Interviewer: The target is a Bacillaceae SH3 domain-containing protein: MIQDKQCNMFKVMKQHKSSYPNPIQLSKNQAVIAGEKYSGNESWERWVYCFTLDKKLEGWVPEQIIKKVGKEALIIEDYIAKELNVEVGERIIKRKELNGWLWVKNVETEEEGWVPQENVKPIAVEE

The starting binder is a nanobody: QVQLVESGGGSVQAGGSLRLSCAASGYTSSIPFMGWFRQAPGKEREGVAALSTGLGNTYYADSVKGRFTVSLDNAKNTVYLQMNSLKPEDTALYYCAASRPGPSPGIGVENYEYWGQGTQVTVSA

This is the structural model for those sequences.
């Protein structure tokens, strides 16, 4: 099988920095309060603003991981809105992609988090 | 089209205070994060503070924690930045910004889509 570089290795082309303590963190089957779906710029329409039931955490959640069951909204897979700080030239391994963001692992630091897809480019894995 | 208008800038002596305002209009849905950013001459734009319009959670750059407070008047769609104990290093053009959707905008410049024109803050030694 040819190594699929689109699913694996990327290089950071533009730095990404975020300082966001206490990102929303959700477990599979957790109920949430699903608020507004984004309706501004159509490029961003697959995000729903959610709150934990105890209202301690809030954030945008990809619509794809929210299941409506009657009047309830349940999370269908674990999700944490943790962004990863990365510098130009760093190498990252793509684990998941949602709505223009990649969940990645930084090769050097082994830290994981979301980075914007537009800030990275796939690289070929030789040998 | 989203419009953000900053006001309240000016000159002040070190140790003084200023309050910036940002009036937001022209959007079709709630903007869940609003932020303040600044750019000093010869430097990159950096995040200063941000606030969620939902739960009111606030976020600050380490350099301003304990000195600056961000707040929101929901009725007026206006975000404020109260700046106390100002230092010459706080001299910059201050911008208001509104976030795009994404995991966690915080105070990261790249997570903000709409920007005001800026208001100047000058702090004399």
């Amino acid at each position: 099988m040819i190594q699929d570089k689109q699913c694996n290795m990327f290089k950071v082309m533009k730095q990404h920095k975020s300082s966001y303590p206490n990102p929303i963190q959700l477990s599979k089957n957790q109920a949430v309060i699903a608020g507004e779906k984004y309706s501004g710029n159509e490029s961003w329409e697959r995000w729903v603003y959610c709150f934990t039931l105890d209202k301690k955490l809030e954030g945008w959640v990809p619509e794809q991981i929210i299941k409506k069951v009657g009047k309830e909204a349940l999370i269908i897979e674990d999700y944490i809105a943790k962004e990863l700080n990365v510098e130009v030239g760093e190498r990252i391994i793509k684990r998941k992609e949602l709505n223009g963001w990649l969940w990645v692992k930084n090769v050097e630091t082994e830290e994981e988090g979301w980075v914007p897809q537009e800030n990275v480019k796939p690289i070929a894995v030789e040998e | 089209q989203v419009q953000l208008v900053e006001s309240g800038g000016g000159s002040v002596q070190a140790g003084g205070s200023l309050r910036l305002s940002c009036a937001a209009s022209g959007y079709t849905s709630s903007i869940p994060f609003m932020g303040w950013f600044r750019q000093a001459p010869g430097k990159e734009r950096e995040g200063v503070a941000a606030l969620s319009t939902g739960l009111g959670n606030t976020y600050y750059a380490d350099s301003v924690k304990g000195r600056f407070t961000v707040s929101l008047d929901n009725a007026k769609n206006t975000v404020y930045l109260q700046m106390n104990s100002l230092k010459p290093e706080d001299t910059a053009l201050y911008y208001c910004a509104a976030s795009r959707p994404g995991p966690s905008p915080g105070i990261g410049v790249e997570n903000y889509e709409y920007w005001g024109q800026g208001t100047q803050v000058t702090v004399s030694a």

Where do they meet?

Designer: The binder's CDR3 lies across an aromatic patch including target W44, W47, W101 and W114, near target E83. CDR1 reaches target E36, Y49 and W60, and CDR2 meets target E58. Numbering is sequential along each chain, not antibody-style. All structures and outcomes here are computed, not measured.

Interviewer: Call the best design so far the template. Binder G108 grazes target K17. Does G108E give the target a stronger partner?

Designer: No, an equivalent one is predicted, so the template stays. The glutamate rests against target K17 and S18 and hydrogen-bonds to S19, but binder E110 loses its bond to target N119, perhaps cancelling the gain.

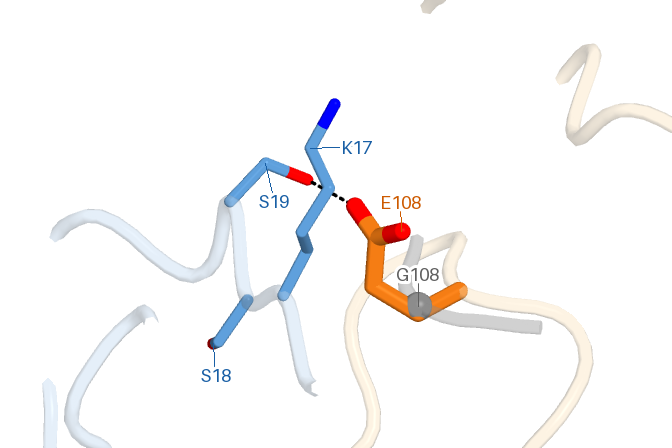
G108E beside target K17, S18 and S19, with the old side chain gray, the new one orange and target residues blue. Only one of the repeated predictions is pictured each time, with dashes for its possible hydrogen bonds; the discussion ignores those that don't recur across predictions.

Interviewer: Binder S104 lies against target Y20 and E83, its backbone bonding to S18 and E83. Is S104R a neutral change?

Designer: No, it's predicted to be detrimental, and the mutant has no reliable pose. Arginine might complement target E83, but probably cannot fit where serine does.

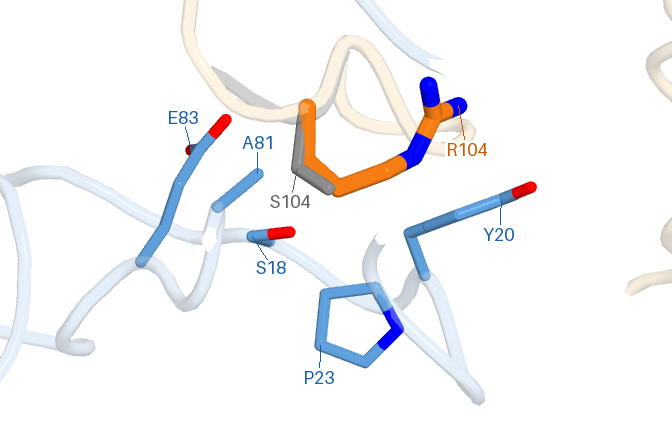
S104R with target S18, Y20, A81 and E83.

Interviewer: Binder L55 touches target F51, K55, L57 and E58, with a backbone bond to E58. Is L55P harmful or helpful?

Designer: Harmful, by prediction. Proline keeps no consistent contact, and binder E110 loses its hydrogen bonds too. Lacking both leucine's reach and a backbone NH, proline probably cannot anchor CDR2.

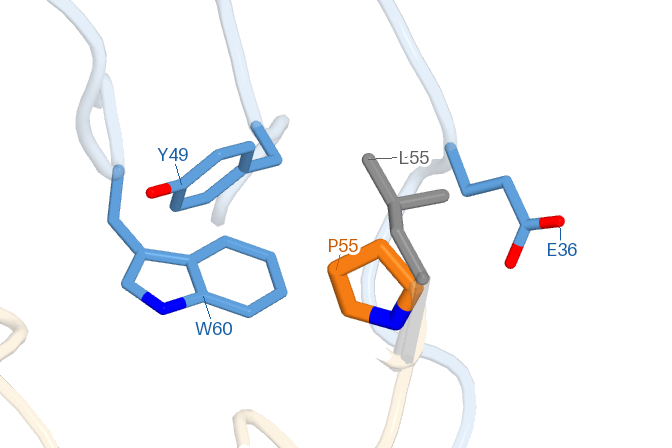
L55P with target E36, Y49 and W60, the old binder laid onto the new pose.

Interviewer: Binder S52 hydrogen-bonds to target E58, which binder G56 brushes. In what direction, if any, would S52N+G56S move binding?

Designer: Downward, in the model. N52 only skims target Y49 and E58, S56 finds no stable partner, and binder L55 loses much of its hold. The loop seems disturbed, but neither swap can be blamed individually.

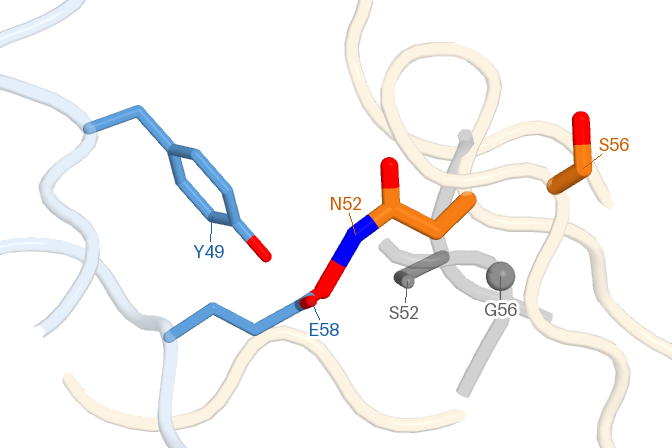
S52N+G56S with target Y49 and E58.

Interviewer: Binder N111 sits loosely by target H16, S18, E83 and W101. Does N111K undermine what the template does well?

Designer: No, it's predicted to build on it, and becomes the template. Lysine forms a salt bridge with target E83, which apparently outweighs binder E110 losing its bonds to target H16 and N119.

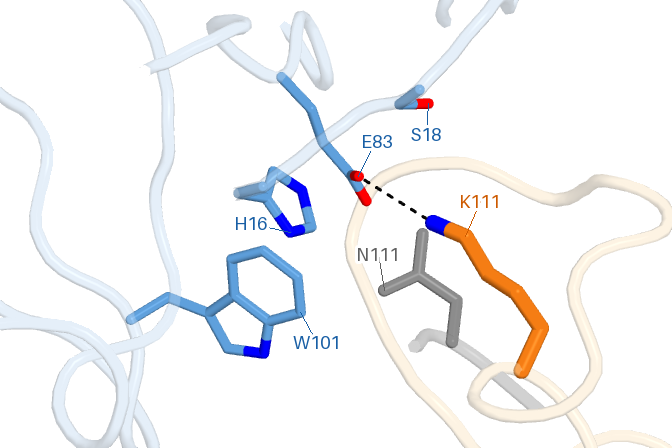
N111K with target H16, S18, E83 and W101.

Interviewer: Binder P32 rests on target Y49 and W60. Does P32Y make a stronger partner?

Designer: No, the prediction is an equivalent one, so proline stays. Tyrosine keeps both contacts and hydrogen-bonds to target E36's backbone, while binder S30 picks up target Y38 and S39. There seems to be room for a larger ring, though the extra contacts bring no clear gain.

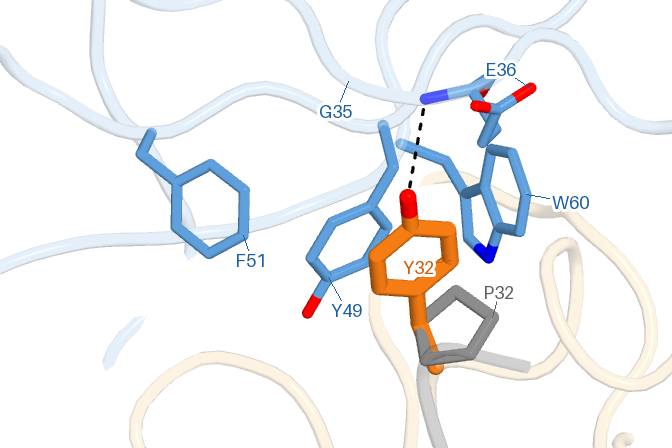
P32Y with target E36, Y49, F51 and W60.

Interviewer: Binder G102 barely reaches target W47, W60 and W101. Is G102H neutral for binding?

Designer: Yes, neutral as modelled, and it isn't kept. Histidine leans on target W101, suggesting this spot can accommodate a side chain.

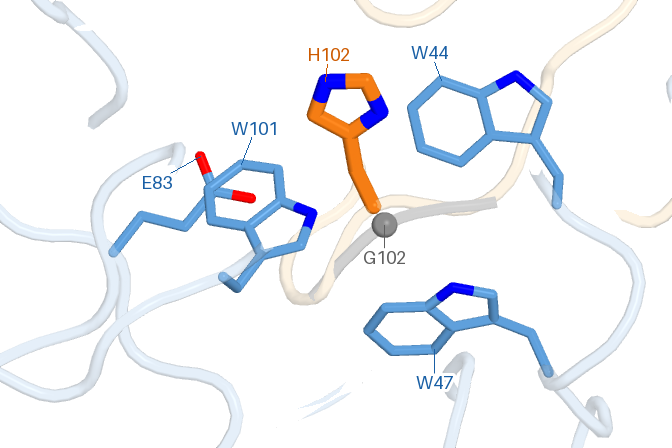
G102H with target W44, W47, E83 and W101.

Interviewer: Binder P101 nestles among target Y38, W44, W47 and W60. Does P101Q harm or help the complex?

Designer: It's predicted to harm it severely, leaving no dependable pose. Proline's compact ring suits aromatic faces and stiffens the loop, and a flexible, polar glutamine probably does neither.

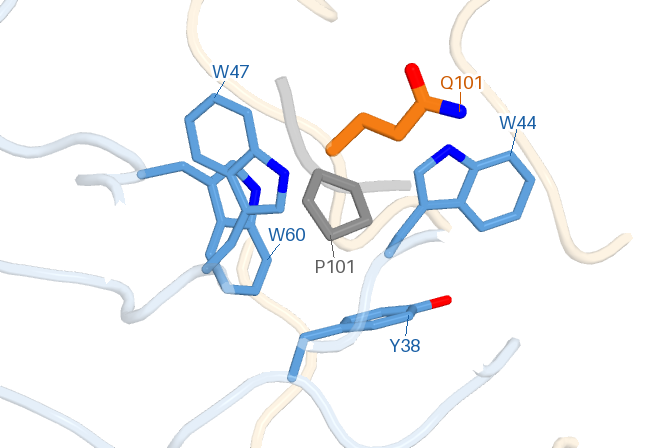
P101Q laid onto the earlier design's pose, with target Y38, W44, W47 and W60.

Interviewer: In the template carrying K111, binder G108 has no steady contact. Which way, if any, does G108E move binding now?

Designer: Upward, the model says, and it joins the template. Glutamate lies against target K17 and hydrogen-bonds to S19's side chain and backbone. Binder K111 gains a bond to target S18, and binder Y59 one to target Y20. This swap was neutral before, so its value seems to depend on K111.

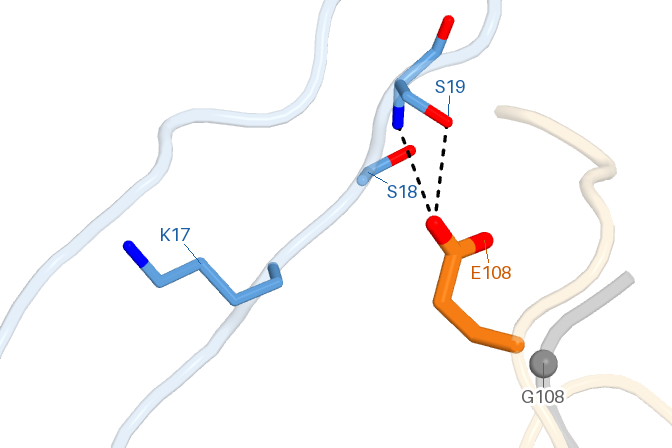
G108E with target K17, S18 and S19.

Interviewer: Does E108R, replacing that glutamate against target K17 and S19, undermine the template?

Designer: Yes, the predicted loss is large. Arginine touches target K17 and bonds to its backbone, but the S19 bonds vanish, as does binder K111's bond to target S18. Positive charge beside the target's lysine is probably unwelcome.

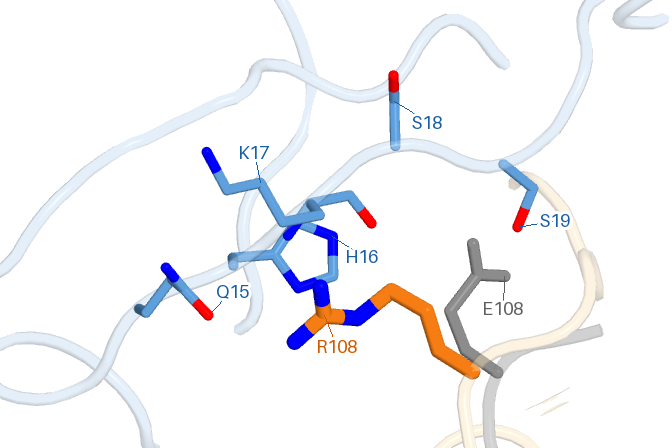
E108R with target H16, K17, S18 and S19.

Interviewer: Binder P105 sits on target Y20. Would P105L offer a stronger partner?

Designer: No, an equivalent one is expected, so the template stands. Leucine covers target Y20 too, with some contacts shifting elsewhere. Either nonpolar side chain appears adequate.

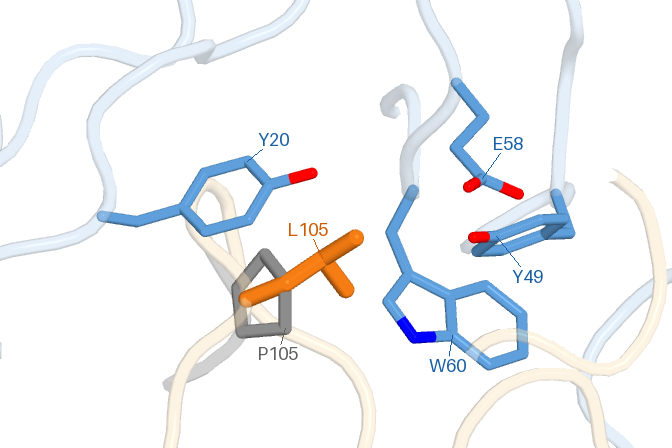
P105L with target Y20, Y49, E58 and W60.

Interviewer: Binder P103 fits against target W47, A81, E83, W101 and W114. Is P103L a neutral swap?

Designer: No, it's modelled as strongly detrimental. Leucine touches the same residues, though binder S104 slips off target E83 and binder Y59 loses its bond to target Y20. The contacts hardly explain so large a drop; proline's shape and rigidity may be what counts.

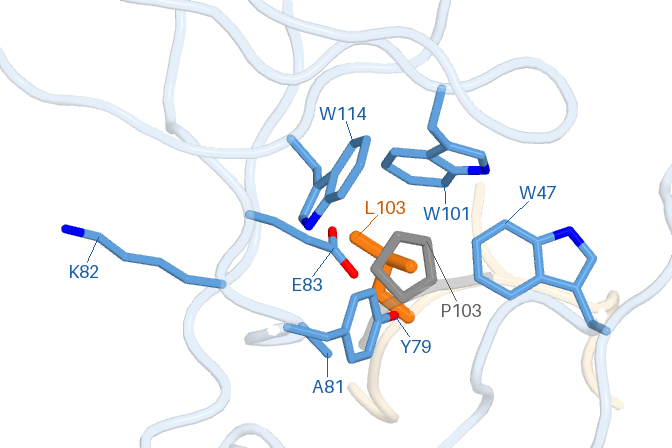
P103L with target W47, A81, E83, W101 and W114.

Interviewer: Binder N57 hydrogen-bonds to target E58. Is N57Y harmful or helpful?

Designer: Neither; it's predicted to be roughly neutral, and asparagine stays. Tyrosine bonds to target K56's backbone instead, apparently an even trade.

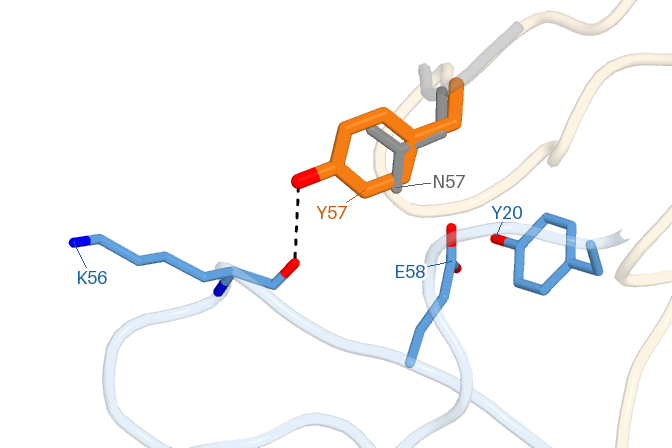
N57Y with target Y20, K56 and E58.

Interviewer: Back to binder P32, on target Y49 and W60. Where, if anywhere, would P32A take binding?

Designer: Sharply downward, by prediction. Alanine still touches both, though binder E113 loses a bond to target Y38. Since tyrosine is tolerated, a methyl group may simply cover too little of these aromatics.

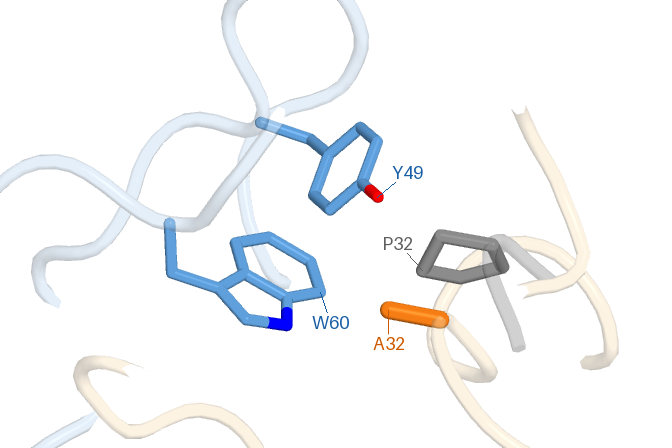
P32A with target Y49 and W60.

Interviewer: P32Y+G102A changes that proline and the binder glycine skimming target W47, W60, E83 and W101. Does it undermine the template?

Designer: No, it builds on it in the prediction, and both swaps carry forward. Y32 contacts target E36, Y49, F51 and W60 and bonds to E36's backbone, while A102 meets target W101. Binder S30 gains bonds to target S39, though binder F33 and Y59 lose some contact. Fuller packing may explain the gain, but neither swap is isolated here: P32Y alone was neutral on an earlier template.

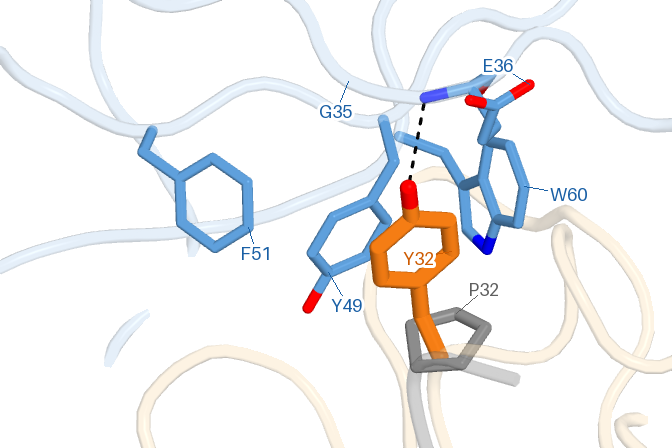
P32Y with target E36, Y49, F51 and W60.

Interviewer: Binder E108 now just rests on target K17, and binder K111 pairs with target E83. Does E108R+K111R give a stronger partner?

Designer: No, a far weaker one is predicted. R108 still touches target K17, and R111 keeps the salt bridge and adds a bond to target H16. Binder S104 loses its bond to target A81. E108R was very costly alone, making it the likelier cause; K111R's own effect is unknown.

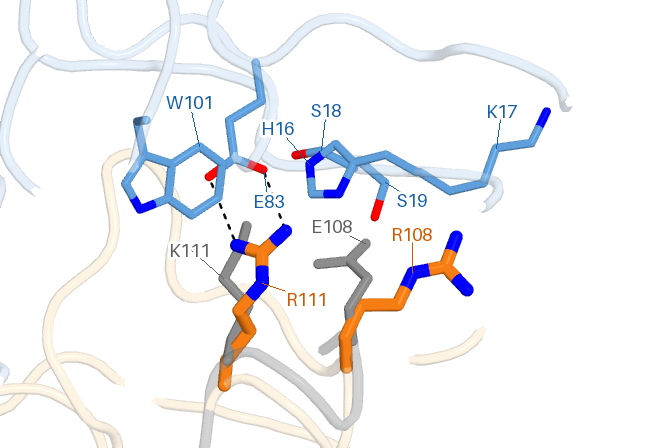
E108R+K111R with target H16, K17, S19 and E83.

Interviewer: Is K111Y, replacing the lysine paired with target E83, neutral?

Designer: No, it's computed to be detrimental. Tyrosine touches and hydrogen-bonds to target E83, but the salt bridge is gone and other contacts rearrange. With lysine also beating asparagine, positive charge seems to matter here.

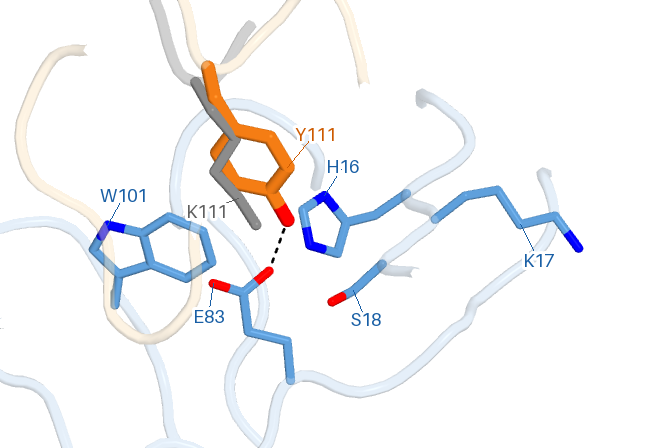
K111Y with target H16, S18, E83 and W101.

Interviewer: Binder G54 lightly touches target F51 and E58. Does G54E hurt or help?

Designer: Neither, the model says, so glycine stays. Glutamate settles against target F51 while binder L55 loses its backbone bond to target E58, plausibly balancing out.

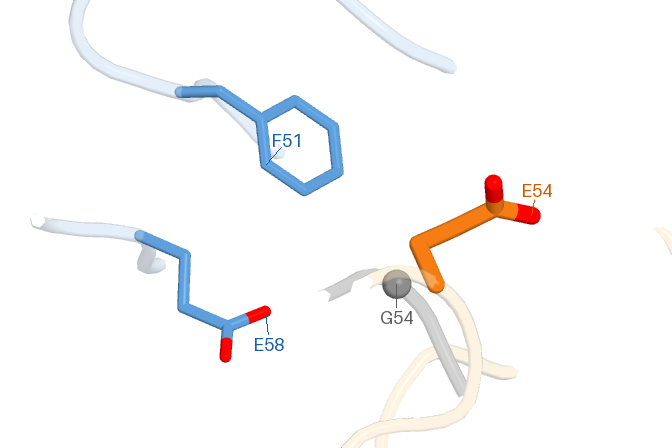
G54E with target F51 and E58.

Interviewer: Which design comes out best overall?

Designer: The one carrying P32Y+G102A+G108E+N111K, predicted to bind far better than the start, with a confidently modelled interface: QVQLVESGGGSVQAGGSLRLSCAASGYTSSIYFMGWFRQAPGKEREGVAALSTGLGNTYYADSVKGRFTVSLDNAKNTVYLQMNSLKPEDTALYYCAASRPAPSPGIEVEKYEYWGQGTQVTVSA

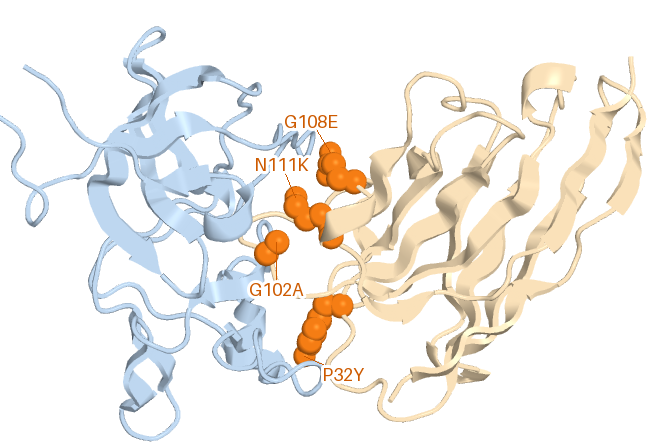
The final complex, target pale blue and binder pale orange, with side chains that differ from the start as orange spheres.

Interviewer: So what does this target want from a binder?

Designer: The predictions favor prolines at binder 101 and 103 against the target's tryptophans, with a small serine at 104. They favor lysine at binder 111 for target E83 and, alongside it, glutamate at 108 by target K17. Binder 32 suits a ring over target Y49 and W60, best as tyrosine paired with alanine at 102. In CDR2, they favor keeping L55 and the S52 and G56 pair around target E58. Binder 54, 57 and 105 tolerate the swaps tried without gaining.

They disfavor arginine at binder 104 or 108, proline at 55, alanine at 32, an uncharged residue at 111, and giving up either central proline, even for a residue that touches the same neighbours.